# Nanobody substitutions against an acyl carrier protein

The target was an acyl carrier protein from the Terrabacteria group.

Target sequence: MEIENTIKKIMVAYLLPGAQADRIGLDDSLRHVHGLDSLGVVELRVQCEDLFGIRISDRDFLSENFASVRTVAALVRRLLHEAA

Starting nanobody, numbered sequentially along the chain: EVQLLESGGGLVQPGGSLRLSCAASGFTISNDNMYWVRQAPGKGPEWVSTIRFNNGDTYYADSVKGRFTISRDNSKNTLYLQMNSLRAEDTAVYYCAKRDDESPHSPEFYRGQGTLVTVSS

Predicted complex (target, then binder):
């Protein structure tokens, strides 16, 4: 999936030095499996906004939406659809 | 050399206000996303607020939304955090931060020494 792969690339480029994108599971907990702290999750928010051309409001910045690559991708798809 | 110097912390009663400053040098503050992070005693760091460089959009943690305001003064190369309606739970060392652009694929952020905010009656 193109969106999920982009999110994994963001994670490797900005958050998880030394990791490989193809070894990041779609349902891996970002906080517990990959160790993102609150600043890391905010950086993921910012990079997703820039790369997908969306705005993730504070209302959408919820722990459930940023739990895994799969949930972030679902949020991104919804916001892209709403901007169309 | 990038330097960030936080100031403006102190002792304040619940319900009070403080304004934190972060004087930046070695880079132009309007060219980077800027962050406030806090760390309470015995706890890990907690993101507080962000201001985006490209459009000036501001983001806040739920715990501070409606009470704190991030801003910058580009002519002074200074970041601010206006903190209103302070609560005991806001007691922490507050840091301003930016991403280290010279360390490719690094999670590291530059941050200052911090400024202590104590909210106590």
């Amino acid at each position: 999936m193109e969106i999920e792969n982009t999110i994994k690339k963001i994670m490797v480029a900005y958050l998880l030095p030394g990791a490989q994108a193809d070894r990041i599971g779609l349902d891996d907990s970002l906080r517990h499996v990959h160790g993102l702290d609150s600043l890391g999750v905010v950086e993921l928010r910012v990079q997703c906004e820039d790369l997908f051309g969306i705005r993730i409001s504070d209302r959408d910045f919820l722990s459930e939406n940023f739990a895994s690559v799969r949930t972030v991708a679902a949020l991104v798809r919804r916001l892209l659809h709403e901007a169309a | 050399e990038v330097q960030l110097l936080e100031s403006g912390g102190g002792l304040v009663q619940p319900g009070g206000s403080l304004r934190l400053s972060c004087a930046a040098s070695g880079f132009t503050i309007s060219n980077d996303n800027m962050y406030w992070v806090r760390q309470a005693p015995g706890k890990g760091p907690e993101w507080v607020s962000t201001i985006r460089f490209n459009n000036g959009d501001t983001y806040y943690a739920d715990s501070v939304k409606g009470r704190f305001t991030i801003s910058r003064d580009n002519s002074k190369n200074t970041l601010y955090l206006q903190m209103n309606s302070l609560r005991a739970e806001d007691t922490a060392v507050y840091y301003c931060a930016k991403r280290d652009d010279e360390s490719p694929h690094s999670p590291e952020f530059y941050r200052g020494q911090g400024t202590l905010v104590t909210v106590s009656s």

Every structure and outcome here came from a computational prediction, not from a measurement at the bench.

## Asn33→Asp

The substitution Asn33→Asp, in the nanobody's CDR1, was predicted to impair binding severely. Asn33 had only grazed the target's Val46, yet the mutant could not be placed on the target with confidence. Aspartate is about the same size but negatively charged, which may have suited a helix bearing the target's Glu43, Glu49 and Asp50 poorly.

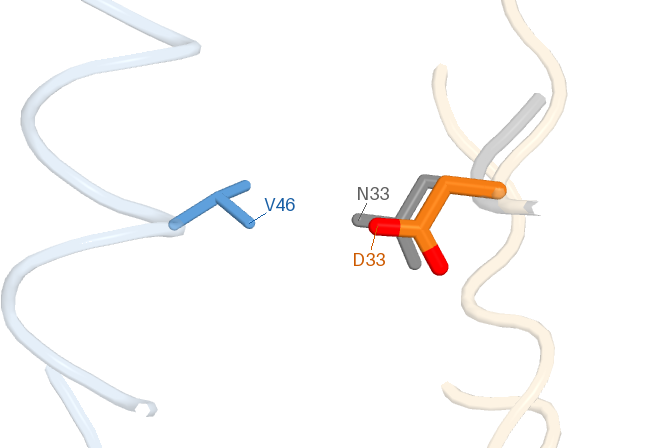
Asn33→Asp beside the target's Val46, with the old side chain in gray, the new one in orange and target residues in blue. These views use one predicted model apiece and draw its polar contacts as dashes; some don't hold up in repeat predictions, and the text doesn't count them.

## Arg99→Phe and Phe109→Leu

Together, Arg99→Phe and Phe109→Leu in CDR3 greatly impaired predicted binding. Arg99 had rested against the target's Tyr14, and Phe109 against its Leu39. The mutant gave up a positive charge and shrank a hydrophobic side chain, but it had no reliable pose, and the two effects could not be separated.

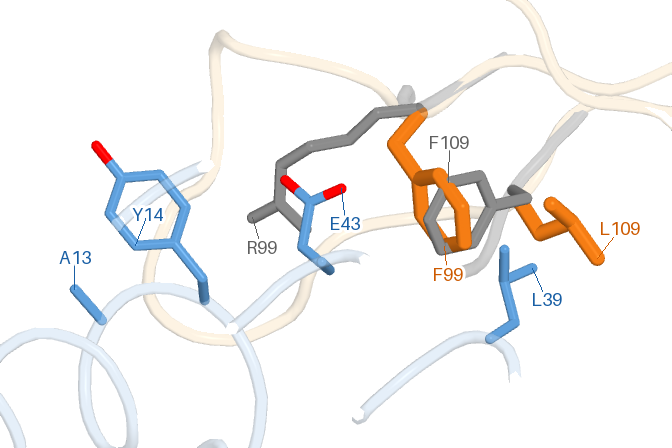
Arg99→Phe and Phe109→Leu overlaid on the earlier pose, with the target's Ala13, Tyr14, Leu39 and Glu43.

## Arg99→Trp

On its own, Arg99→Trp was predicted to impair binding sharply. Tryptophan might seem a good partner for the target's Tyr14, where arginine had packed, but no convincing complex emerged. The position probably needed arginine's charge, its slim and flexible shape, or both.

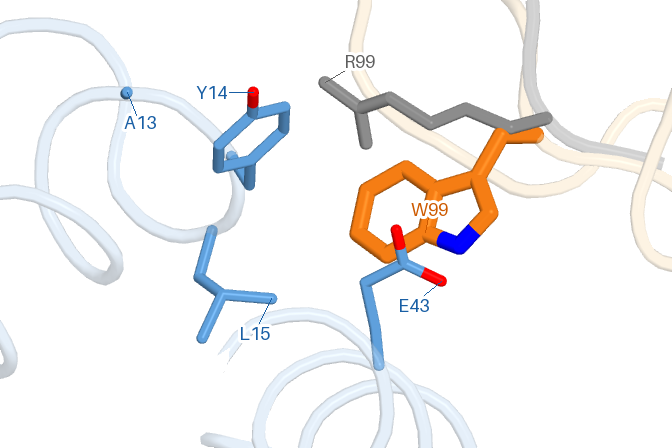
Arg99→Trp superimposed on the earlier pose, near the target's Ala13, Tyr14, Leu15 and Glu43.

## Ser106→Arg

Ser106→Arg, in CDR3, was predicted to improve binding, and this mutant replaced the start as the best design so far. Serine had brushed the target's Tyr14, while arginine formed no lasting contact, so the contacts did not explain the gain. Longer-range attraction to an acidic target was one possibility.

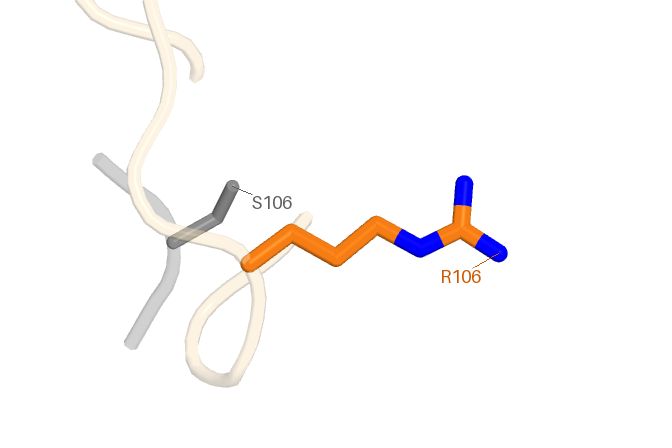
Ser106→Arg, with no target residue close enough to be drawn.

## Asp57→Tyr and Phe109→Trp

Pairing Asp57→Tyr in CDR2 with Phe109→Trp in CDR3 improved predicted binding greatly, and both were carried forward alongside Arg106. Asp57 had formed a salt bridge with the target's Arg55. Tyrosine gave up that bridge but still lay against the arginine, whose flat charged group can pair well with an aromatic ring. Removing a negative charge may also have helped.

Trp109 touched the target's Leu39 and Glu43, just as phenylalanine had in the preceding design. Elsewhere, the nanobody's Tyr59 gained a contact with the target's Asp58. Neither substitution could be credited alone.

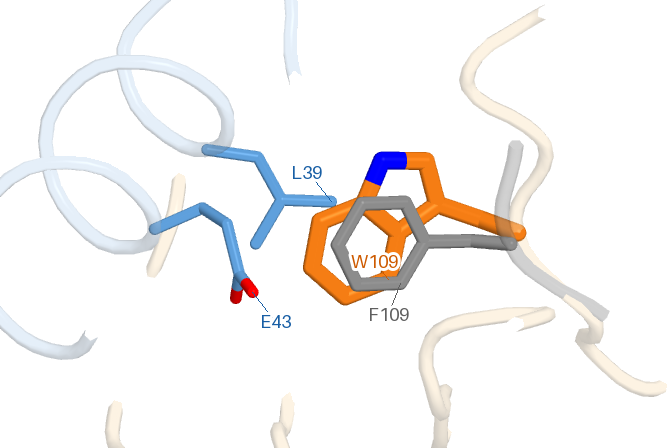
Phe109→Trp beside the target's Leu39 and Glu43.

## Tyr57→Gln and Tyr59→Asp

The mutant carrying Tyr57→Gln and Tyr59→Asp showed badly impaired binding in the prediction. Tyr57 had leaned on the target's Arg55, while Tyr59 had spanned its Arg45, Glu49 and Asp58 and hydrogen-bonded to Glu49. No dependable pose remained, plausibly because two broad rings were lost and a negative charge arrived beside two acidic target residues.

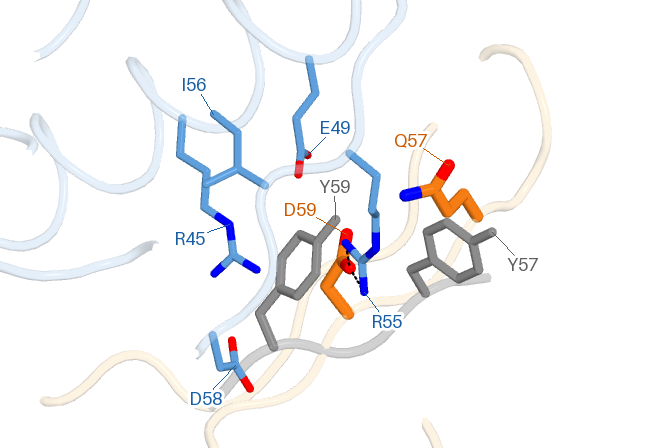
Tyr57→Gln and Tyr59→Asp with the target's Arg45, Glu49, Arg55, Ile56 and Asp58.

## Tyr35→Trp and Arg99→Ser

Combining Tyr35→Trp in CDR1 with Arg99→Ser was predicted to impair binding heavily. In the best design so far, Tyr35 sat against the target's Leu39 and Val42 and hydrogen-bonded to its Glu43. Arg99 touched the same glutamate and the target's Tyr14, with a hydrogen bond to that tyrosine's backbone. The mutant's placement was uncertain, perhaps because tryptophan lacks the hydroxyl and serine lacks the reach.

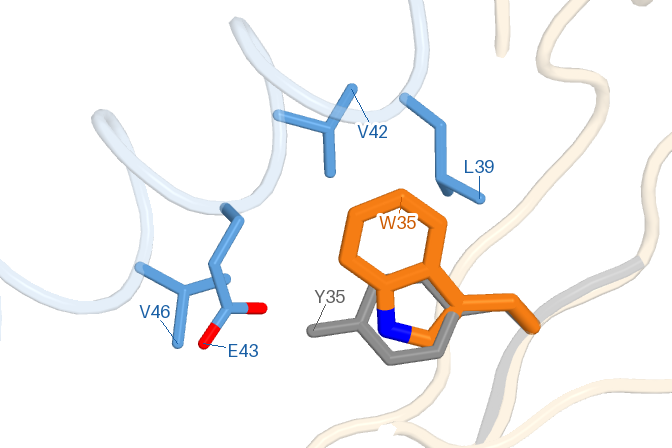
Tyr35→Trp laid onto the earlier pose, with the target's Leu39, Val42, Glu43 and Val46.

## Arg99→Tyr

With Arg99→Tyr alone, predicted binding was strongly impaired. Arginine's contacts with the target's Tyr14 and Glu43 gave way to a complex too uncertain to interpret. Tyrosine can both pack and donate a hydrogen bond, so those abilities were apparently not enough without arginine's shape or charge.

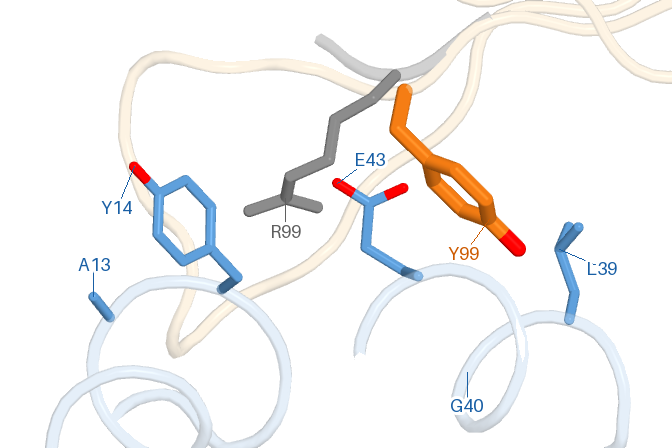
Arg99→Tyr overlaid on the earlier pose, among the target's Ala13, Tyr14, Leu39, Gly40 and Glu43.

## Tyr35→Arg and Arg52→Tyr

Tyr35→Arg with Arg52→Tyr was expected to impair binding by a wide margin. Arg52, in CDR2, had lain across the target's Val46 and formed salt bridges with its Glu49 and Asp50. The swap preserved net charge but yielded no trustworthy pose. Placement of the charge probably mattered, since it left an acidic pair for a position facing the target's hydrophobic Leu39 and Val42.

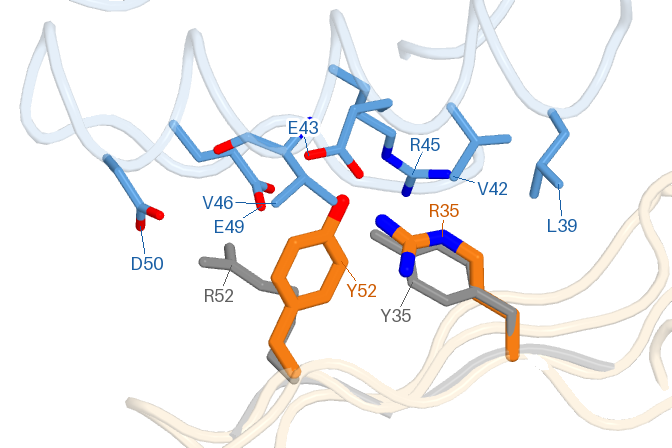
Tyr35→Arg and Arg52→Tyr on the earlier pose, with target residues including Leu39, Val42, Glu43, Glu49 and Asp50.

## Arg52→Trp and Pro107→Arg

Introducing Arg52→Trp and Pro107→Arg severely impaired modelled binding. Pro107, in CDR3, had nestled against the target's Leu15 and Pro17, a nonpolar patch unlikely to welcome arginine. Tryptophan, meanwhile, could not replace Arg52's salt bridges. Either change might have accounted for the lack of a settled pose.

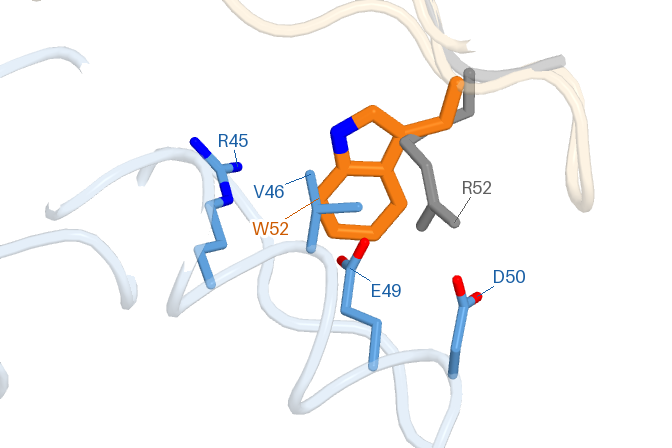
Arg52→Trp superimposed on the earlier pose, with the target's Arg45, Val46, Glu49 and Asp50.

## Arg99→Trp and Arg106→Leu

Arg99→Trp together with Arg106→Leu was predicted to impair binding greatly. Arg99 had engaged the target's Tyr14 and Glu43, whereas Arg106 had no regular partner. The mutant lost two positive charges and could not be positioned reliably. Given its earlier result alone, Trp99 may have been enough to cause this.

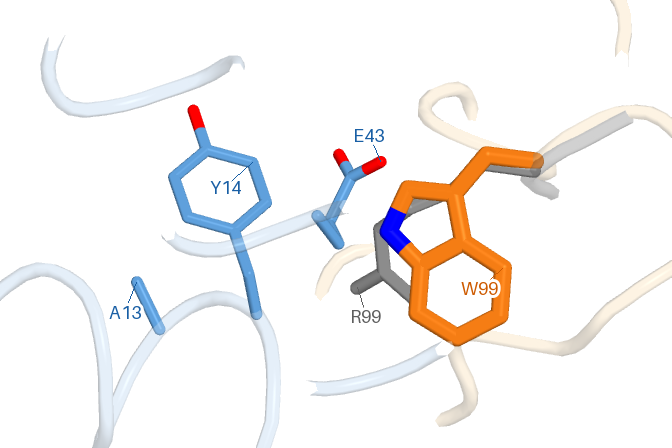
Arg99→Trp laid onto the earlier pose, beside the target's Ala13, Tyr14 and Glu43.

## Phe53→Pro and Trp109→Phe

Phe53→Pro in CDR2, combined with the reversal Trp109→Phe, was predicted to improve binding, making this the best design so far. Position 53 had no consistent target contact before or after, and both rings at 109 met the target's Leu39 and Glu43. The contacts therefore left the gain unexplained. Proline may have stiffened the loop next to the nanobody's Arg52, but it was never tested separately.

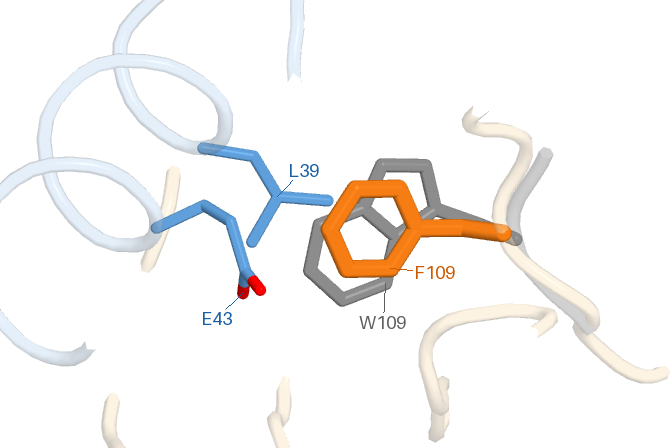
Trp109→Phe next to the target's Leu39 and Glu43.

## Arg52→Lys and Pro107→Met

For Arg52→Lys plus Pro107→Met, the prediction was a large impairment of binding. Lysine kept the salt bridges to the target's Glu49 and Asp50 but no longer touched its Val46. Methionine retained the target's Leu15 and Pro17 but lost Tyr14, which proline had by then also reached.

Two other contacts disappeared: the nanobody's Tyr59 with the target's Asp58, and its Phe109 with the target's Glu43. This suggested that preserving charge pairs was not sufficient when the packing around them loosened.

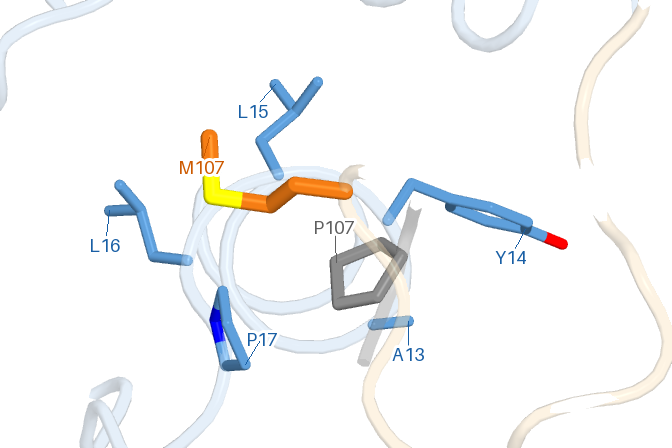
Pro107→Met with the target's Ala13, Tyr14, Leu15, Leu16 and Pro17.

## Arg52→Leu and Tyr57→Asn

The CDR2 substitutions Arg52→Leu and Tyr57→Asn sharply impaired computed binding, leaving no credible pose. Leucine could in principle pack against the target's Val46, but could not form salt bridges with its Glu49 and Asp50. Asparagine also offered the target's Arg55 much less surface than tyrosine had.

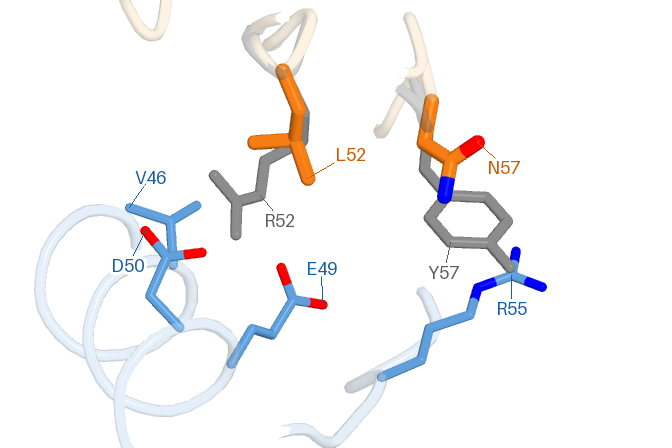
Arg52→Leu and Tyr57→Asn overlaid on the earlier pose, with the target's Val46, Glu49, Asp50 and Arg55.

## Tyr57→Asn and Pro107→Gly

When Tyr57→Asn came with Pro107→Gly, binding was predicted to be severely impaired. The old side chains had covered the target's Arg55 and its Tyr14, Leu15 and Pro17 patch, respectively, and the mutant found no clear placement. Glycine removed packing surface and may have loosened CDR3, though its share of the loss was unknown.

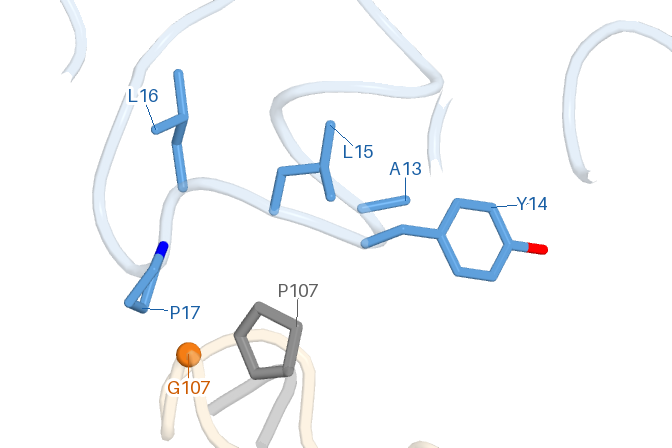
Pro107→Gly on the earlier pose, near the target's Ala13, Tyr14, Leu15, Leu16 and Pro17.

## Arg99→Val and His105→Trp

In CDR3, Arg99→Val and His105→Trp were predicted to impair binding heavily. In the best design so far, Arg99 packed against the target's Tyr14 and formed a salt bridge with its Glu43, while His105 only skimmed its Pro17. Short, neutral valine could not supply that bridge, a possible reason for the unresolved pose, although the bulky tryptophan may have contributed.

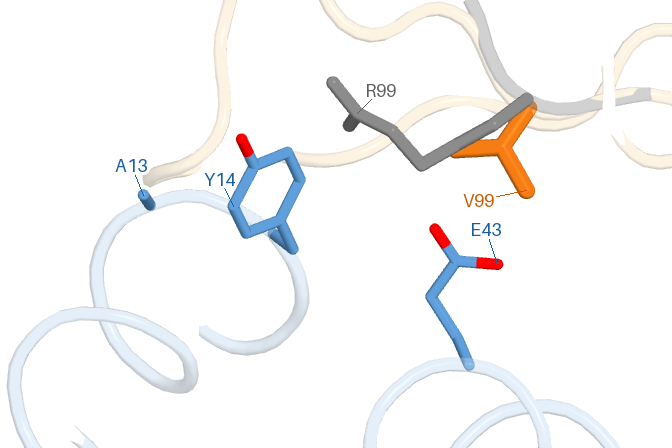
Arg99→Val superimposed on the earlier pose, with the target's Ala13, Tyr14 and Glu43.

## Phe53→Pro, Asp57→Tyr and Ser106→Arg in one design

The best design overall differed from the start by Phe53→Pro, Asp57→Tyr and Ser106→Arg. Together they were predicted to improve binding greatly, and the interface was modelled with confidence.

Final sequence: EVQLLESGGGLVQPGGSLRLSCAASGFTISNDNMYWVRQAPGKGPEWVSTIRPNNGYTYYADSVKGRFTISRDNSKNTLYLQMNSLRAEDTAVYYCAKRDDESPHRPEFYRGQGTLVTVSS

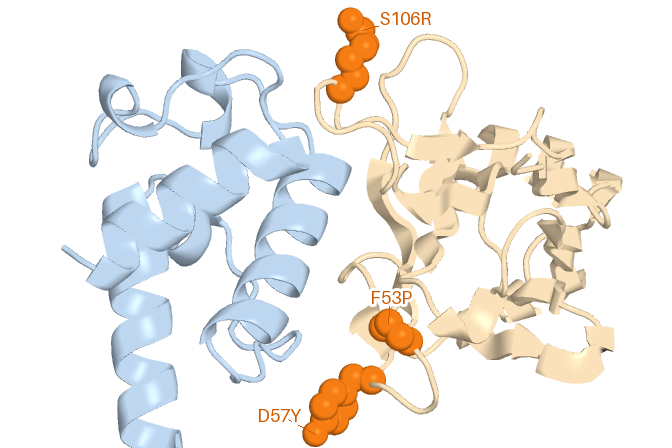
The whole final complex, with the target in pale blue, the nanobody in pale orange and side chains that differ from the start as orange spheres.

## What this target wanted from a binder

The predictions favored hydrophobic cover around the target's Leu39 and Val42, supplied by the nanobody's Tyr35, Val37, Trp47 and an aromatic ring at 109. They also favored arginines that combined packing with salt bridges: Arg52 against the target's Val46, Glu49 and Asp50, and Arg99 against its Tyr14 and Glu43.

Around this core, the preferred nanobody placed Tyr57 on the target's Arg55, Tyr59 across its Arg45, Glu49 and Asp58, and compact Pro107 on its Tyr14, Leu15 and Pro17. Framework residues Tyr60 and Lys65 also held the target's Asp58, although, like Val37 and Trp47, they were never varied.

The clearest things to avoid, each supported by single substitutions, were aspartate at nanobody position 33 and an aromatic replacement for Arg99. Every mutant that replaced Tyr35, Arg52, Tyr57, Tyr59 or Pro107 also fared far worse, but those changes always came in pairs. Overall, the predictions favored positive charge facing the target's acidic residues, with close packing preserved around it.